The target is the GAF domain of rod cGMP-specific 3',5'-cyclic phosphodiesterase subunit beta from Canis lupus familiaris.

Target sequence: NMERVVFKILRRLCTILRADRCSLFMYRQRNGVAELATRLFSVQPGSALEDCLVPPDSEIVFPLDIGVVGHVAQTKKMVNVQDVTECPHFSPFADELTGYETRNILATPIMNGKDVVAVIMALNKLDGPCFTSEDEDVFLKYLNFGTLNL

Starting minibinder sequence: SEEEHEEAEMRLIQRIMRLIFNFLYDRLQVQRAYGGADGPEAKRLLRQVDRKHAREVRRLRREFDRLRAQ

In silico complex, binder last:
């Protein structure tokens, strides 16, 4: 199913970026309200799908005005948060749910024309203090961002 | 070669990502046209989108699994 495919891709992405965790948030409208939601959060290279997949009624959901994912969806621009304690858009909501400590973030929107479709978020660089500009280039190249011209 | 295998894997992953994002976009367009997912026509159209993309996802997943098994 789609979740298993997304899981495999996020796991691979962690390896490529040397990130501790990756997540994909899907942009959707629910009752006329736009939100970012995921059933697969905190995917690591060594994770099993069963450890990452949550029930449909337990999705992690961000309104557009909350968190780095909401900020990325609104601005439609990649963000590189070198230190979350310095980022006014950072929300600890997901960390509190999972017991995880986010220190730095690389996140980018996935666009189709003018529309945001999803946000991909990588957390905690493993081999340095934060994600570098080279990591940004690799992120965009590997995901082929800006080529959702279908 | 190992380089050729990695490039083939990257291209396949990119194809799968495009398919997933096309699916999400198709669903979003239905939701926009009908003000959400709750009406009977919106539900019918969302089921059609889901069925179309499920077949294509399964096809590419099998190709991915074959490539990874080599």
């Amino acid at each position: 199913n789609m979740e298993r495919v997304v899981f495999k891709i996020l796991r691979r992405l962690c390896t490529i970026l040397r990130a501790d965790r990756c997540s994909l948030f899907m942009y959707r409208q629910r009752n006329g309200v736009a939100e970012l939601a995921t059933r697969l959060f905190s995917v690591q290279p060594g994770s099993a799908l069963e450890d990452c997949l949550v029930p449909p009624d337990s999705e992690i959901v961000f309104p557009l005005d909350i968190g780095v994912v909401g900020h990325v969806a609104q601005t439609k621009k990649m963000v590189n948060v070198q230190d979350v304690t310095e980022c006014p858009h950072f929300s600890p909501f997901a960390d509190e749910l999972t017991g995880y400590e986010t220190r730095n973030i690389l996140a980018t929107p996935i666009m189709n024309g003018k529309d945001v479709v999803a946000v991909i978020m990588a957390l905690n660089k493993l081999d340095g203090p934060c994600f570098t500009s080279e990591d940004e280039d690799v992120f965009l190249k590997y995901l082929n961002f800006g080529t959702l011209n279908l | 070669s190992e380089e050729e295998h990695e490039e083939a894997e990257m291209r396949l992953i990119q194809r799968i990502m495009r398919l997933i994002f096309n699916f999400l976009y198709d669903r979003l367009q239905v939701q926009r046209a009908y003000g959400g997912a709750d009406g009977p026509e919106a539900k019918r159209l969302l089921r059609q989108v889901d069925r179309k993309h499920a077949r294509e996802v399964r096809r590419l997943r099998r190709e991915f699994d074959r490539l990874r098994a080599q």

Every structure and every change in binding described here is a computational prediction, unconfirmed by experiment.

## Mutant 1: I13G

The edit I13G, in the binder's first helix, is predicted to bind worse than the starting design, which remains the parent. Isoleucine rests against target I9 and Y142, whereas the glycine mutant cannot be placed reliably on the target. Glycine offers no side chain to these hydrophobic neighbors and also tends to destabilize helices, so either effect could contribute.

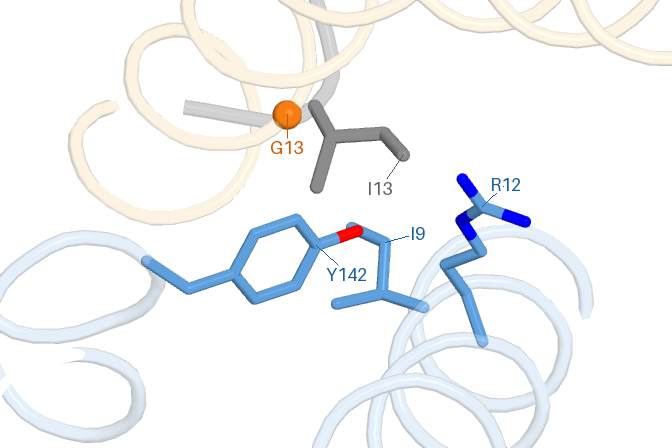
The I13G edit near target I9, R12 and Y142, with the old side chain in gray, the new residue in orange and target residues in blue. The close-ups each come from a single predicted structure, whose polar contacts are dashed; the text follows the consensus of the predictions, so the two can differ.

## Mutant 2: M10W and R32T

Combining M10W and R32T in the first helix is computed to be unfavorable. In the parent, binder M10 lies against target Y142, and binder R32 forms a salt bridge with target D115. The mutant has no dependable bound structure. Tryptophan may be too bulky, and threonine cannot supply the positive charge, but the two effects cannot be separated.

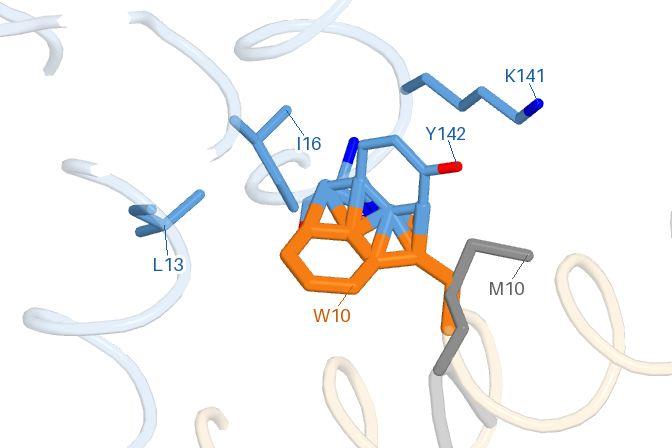
The M10W edit with target L13, I16, K141 and Y142.

## Mutant 3: I13R

With I13R, the binder ranks lower than the parent. The edit replaces the isoleucine that touches target I9 and Y142 with a long, charged side chain, and the model no longer settles on a binding arrangement. Since arginine suits helices well, the likelier problem is a poor match in size or polarity, perhaps compounded by the positive charge of nearby target R12.

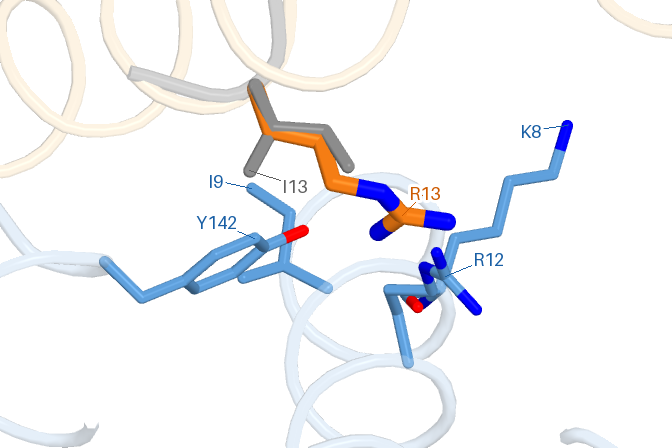
The I13R mutant laid onto the parent's pose, with target K8, I9, R12 and Y142.

## Mutant 4: I20A and R32P

A mutant carrying I20A and R32P is less likely to bind, by the model. The parent uses I20 to cover target M2 and V6, and R32 to pair with target D115; the mutant's contacts are too uncertain to read. Alanine offers less hydrophobic surface, while proline removes a charge and can disrupt the first helix. Either edit could account for the result.

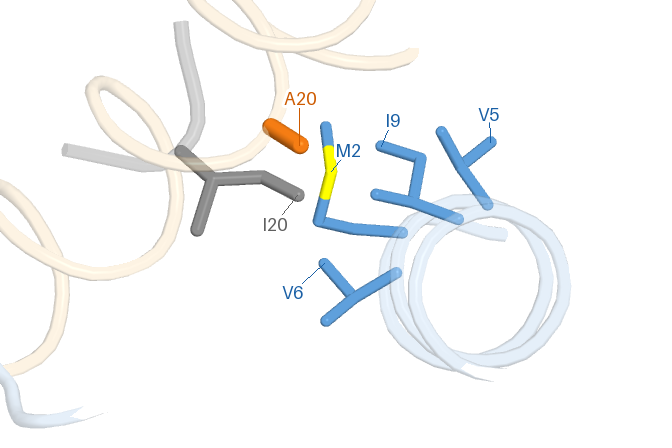
The I20A edit with target M2, V5, V6 and I9.

## Mutant 5: M10I and F23S

Together, M10I and F23S in the first helix are computed to be favorable, and this mutant becomes the parent. Where binder M10 touches target Y142, isoleucine reaches both K141 and Y142. At binder position 23, phenylalanine lies against target M2, but serine only grazes it. A gain at position 10 may outweigh a loss at position 23, although neither edit is tested alone.

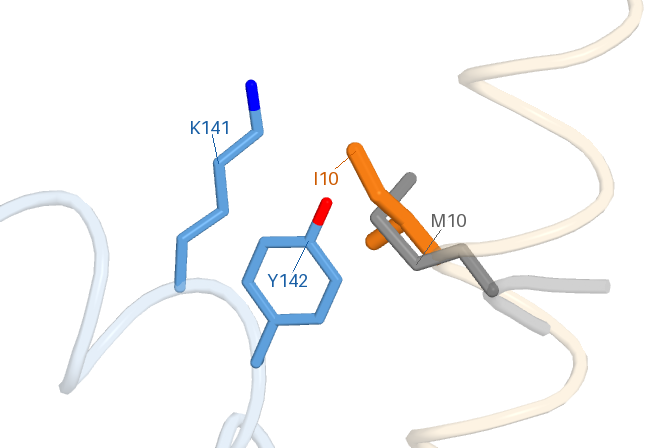
The M10I edit with target K141 and Y142.

## Mutant 6: S23Y

The S23Y mutant is predicted to bind better and takes over as the parent, with I10 retained. Tyrosine restores the packing against target M2 that serine scarcely provides, suggesting that a broad aromatic ring suits the flexible, nonpolar methionine. Farther along the binder, R32 gains contact with target Q29, and G35 forms a backbone-to-backbone hydrogen bond with target N31. These changes may also contribute.

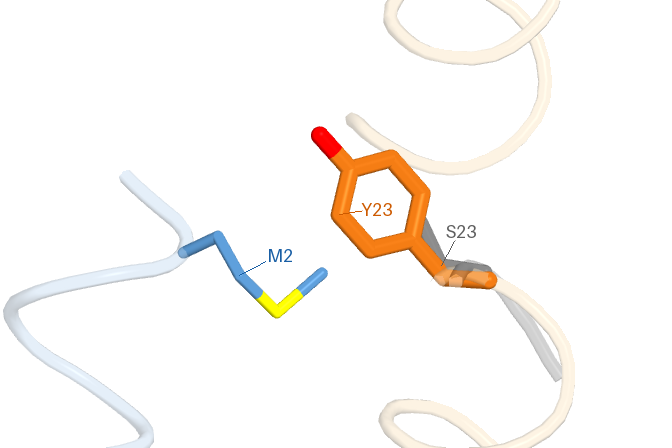
The S23Y edit beside target M2.

## Mutant 7: G36I

Placing G36I in the loop between the binder's helices makes the design rank far lower. Glycine brushes target Q29, R30 and N31, while isoleucine makes no consistent contact, and the hydrogen bond from binder G35 to target N31 disappears. Glycine can adopt backbone angles that are difficult for a branched residue, so its value here may lie in shaping the loop.

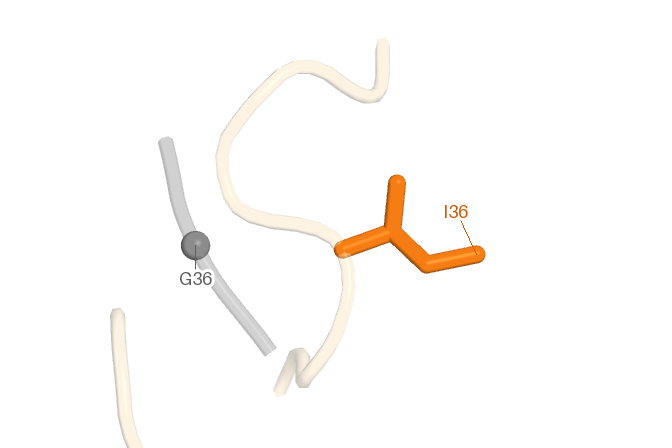
The G36I edit, with the parent laid onto the mutant's pose and no target residue near enough to draw.

## Mutant 8: D38L

The loop edit D38L is computed to be unfavorable. Neither aspartate nor leucine keeps in contact with the target, so direct interactions do not explain the result. Elsewhere, binder F21 gains contact with target V117, while binder R32 and R61 lose their packing against target Q29 and K8, respectively. An indirect effect through the loop is possible.

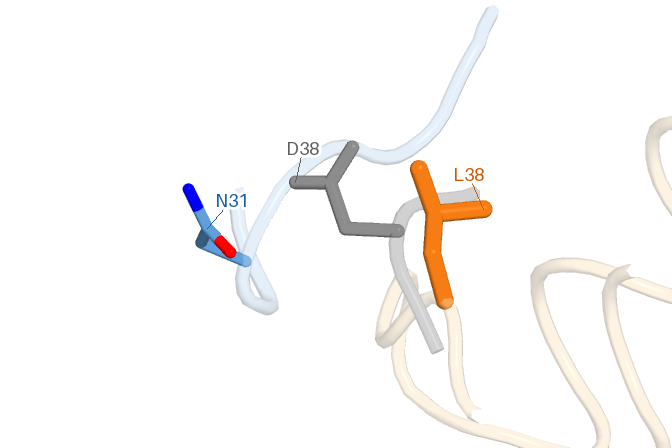
The D38L edit with target N31.

## Mutant 9: Q29L

By the model, Q29L in the binder's first helix makes binding less likely. Glutamine only skims target D115, and leucine finds no lasting partner, although binder F21 gains contact with target V117. These small changes give no clear explanation. A polar side chain may simply be more suitable beside the charged aspartate.

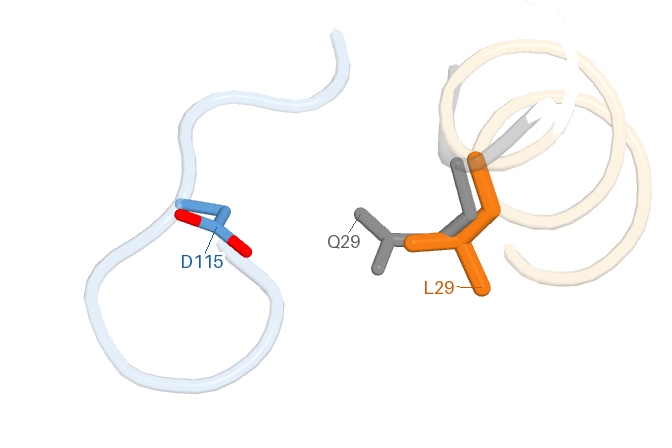
The binder's Q29L edit near target D115.

## Mutant 10: G36R

The G36R mutant is predicted to bind much worse than the parent. The glycine's light contact with target Q29, R30 and N31 gives way to a complex too uncertain to interpret. Both a hydrophobic and a charged replacement now carry a large penalty, which suggests that this loop position depends on glycine's small size or backbone freedom.

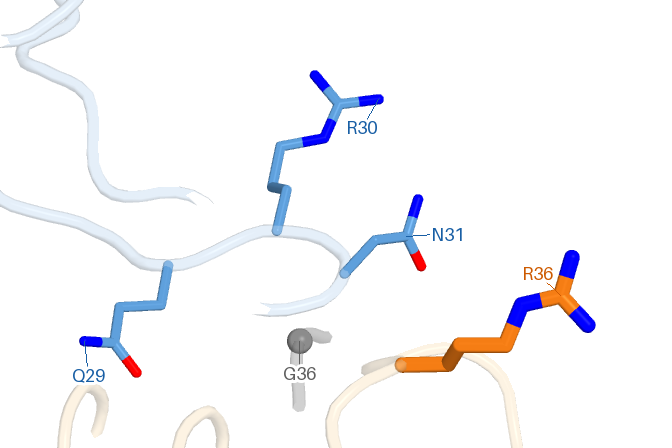
The G36R edit with target Q29, R30 and N31.

## Mutant 11: I13W

Introducing I13W is computed to be strongly unfavorable. The parent's isoleucine fits against target I9 and Y142, but no convincing bound arrangement emerges with tryptophan. Hydrophobic character alone appears insufficient. Taken with the glycine and arginine mutants, this points to a site that prefers a nonpolar side chain of moderate size.

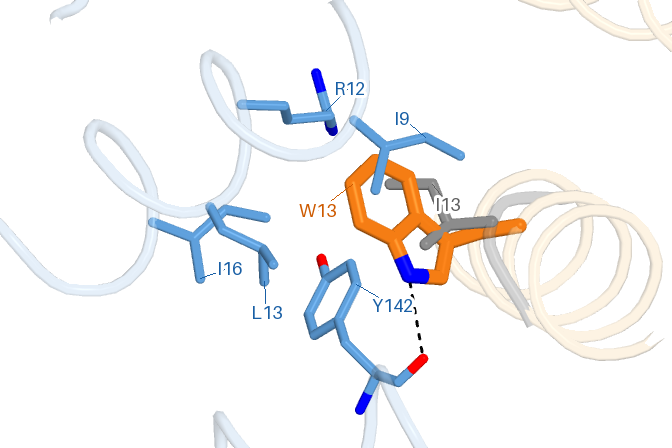
The I13W edit with target I9, R12, L13, I16 and Y142.

## Mutant 12: L24V and D65E

With L24V in the first helix and D65E in the second, the binder ranks far lower. In the parent, binder L24 nestles against target M26 and V117, and binder D65 forms a salt bridge with target K8. The mutant's placement is unreliable. Both edits preserve chemical class but alter reach, as valine is shorter and glutamate longer. Geometry may therefore matter at either site, and valine is also less suited to a helix.

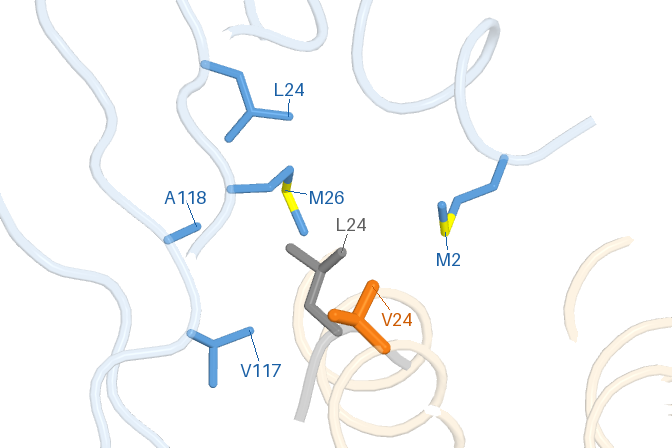
The binder's L24V edit with target M2, L24, M26, V117 and A118.

## Mutant 13: R61E

Reversing a charge in the second helix with R61E gives a mutant predicted to bind much better. It becomes the parent, carrying I10 and Y23 forward. Arginine at this position lies against target R4, V5 and K8, bringing a positive charge close to other positive charges. Glutamate keeps that packing and adds salt bridges to target R4 and K8, so the gain plausibly comes from turning repulsion into attraction.

Binder V57 also gains contact with target N1. Binder L28 and R32 lose their packing against target R28 and Q29, respectively, and the hydrogen bond from binder G35 to target N31 is lost. The gains apparently outweigh these costs.

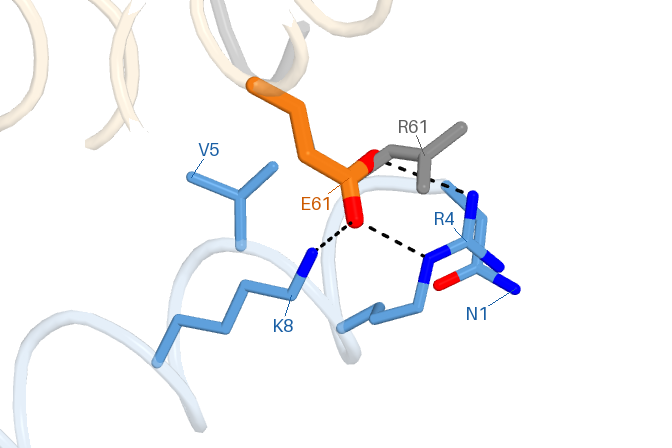
The R61E edit with target N1, R4, V5 and K8.

## Mutant 14: E9Q

The first-helix edit E9Q leaves the design far less likely to bind, by the model. Glutamate lies along target R12 and forms a salt bridge with it, whereas glutamine makes only a hydrogen bond. The two side chains are nearly the same size, so the comparison suggests that the negative charge itself is important.

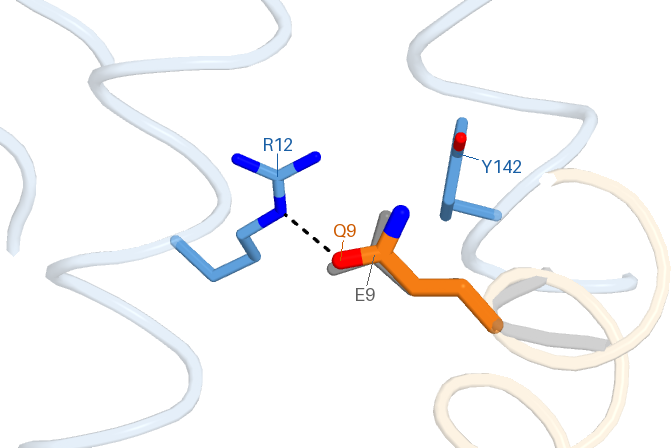
The E9Q edit with target R12 and Y142.

## Mutant 15: I16L and F21L

The pair I16L and F21L, both in the first helix, ranks about level with the parent and is not carried forward. Binder position 16 touches target I9 with either side chain. At binder position 21, leucine keeps phenylalanine's contact with target I110 and adds N112 and F145. Binder Y25 gains a hydrogen bond to target D115, while binder I13 and F64 lose contact with target I9. Both sites may tolerate hydrophobic exchanges, or opposing effects may cancel.

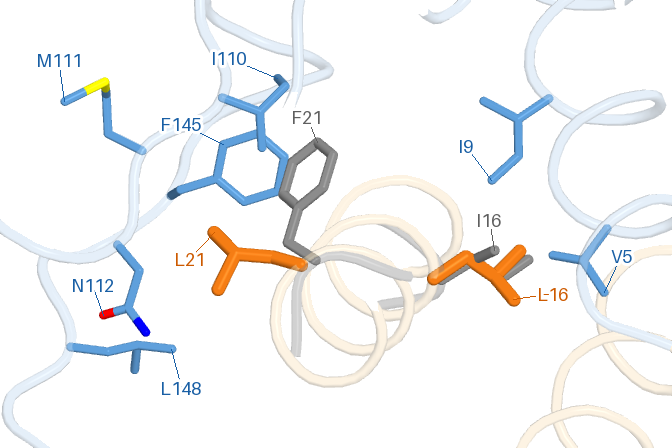
The F21L and I16L edits with target residues including I9, I110, N112 and F145.

## Mutant 16: E9R and L19E

Making E9R and L19E together in the first helix is computed to be highly unfavorable. Binder position 9 loses its salt bridge to target R12 and merely brushes target I16, while position 19 trades a glancing contact with target M2 for one with I9. The binder shifts, and its I10, M17 and I20 lose contact with target K141, L143 and V6, respectively. Losing the negative charge at position 9 is a plausible cause, given E9Q, but L19E may share responsibility.

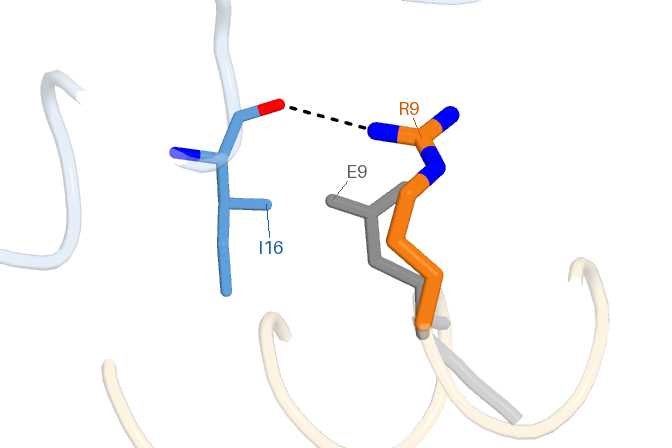
The E9R edit near target I16, with the parent laid onto the mutant's pose.

## Mutant 17: Q14Y and Y25Q

The mutant with Q14Y and Y25Q in the first helix is predicted to bind worse. Tyrosine at position 14 still meets target F145 but lacks glutamine's hydrogen bond to the backbone of target K141. Glutamine at position 25 keeps contact with target N112 and adds a hydrogen bond to it, yet gives up tyrosine's packing against target V117. The new bond seems not to offset the losses, though which edit costs more is unresolved.

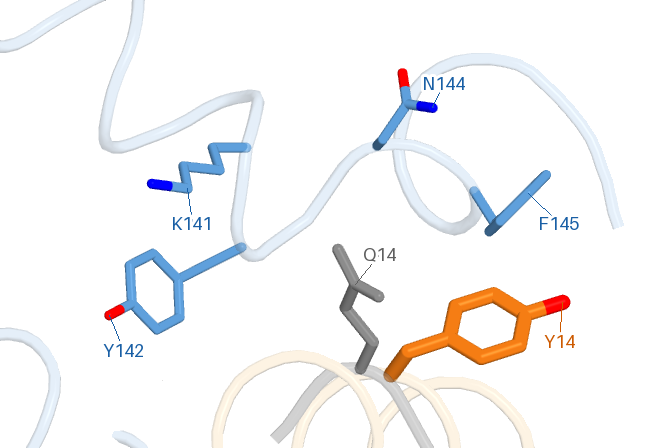
The Q14Y edit with target K141, Y142, N144 and F145.

## The highest-ranked design

Mutant 13 is the best of the series and ranks far higher than the starting design, from which it differs by M10I, F23Y and R61E.

Final sequence: SEEEHEEAEIRLIQRIMRLIFNYLYDRLQVQRAYGGADGPEAKRLLRQVDRKHAREVRRLEREFDRLRAQ

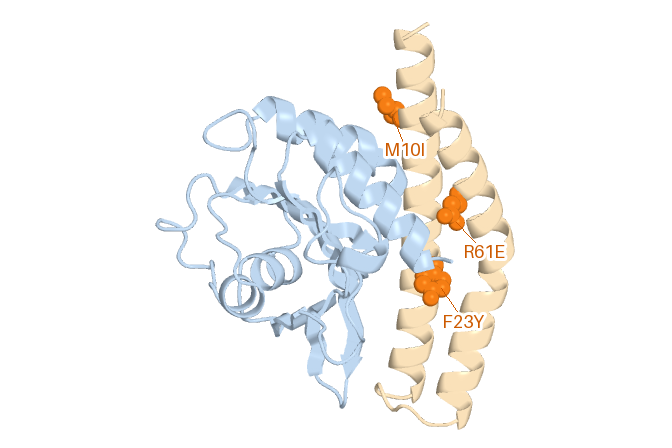
The whole final complex, with the target in pale blue, the binder in pale orange and the side chains that differ from the start as orange spheres.

## What the target favors

The predictions favor acidic side chains opposite the target's basic helix. Binder E9 pairs with target R12, and binder E61 with target R4 and K8, and single edits show a large effect at both positions. The salt bridges from binder D65 to target K8 and from binder R32 to target D115 also persist in the best design, although their individual value is untested.

The modelled interface also relies on well-fitted hydrophobic side chains along the binder's first helix. Position 13 favors isoleucine against target I9 and Y142, and position 23 favors tyrosine over serine against target M2. Paired edits give more tentative support to aliphatic residues at binder I10, I20 and L24, a hydrogen-bonding glutamine at 14 and an aromatic ring at 25. Positions 16 and 21 accept leucine when changed together.

The predictions argue against removing the negative charge at binder position 9, placing arginine at 61, or making position 13 tiny, charged or very bulky. In and near the binder's loop, they favor keeping G36 and the polar Q29 and D38, even though these residues make little or no contact with the target.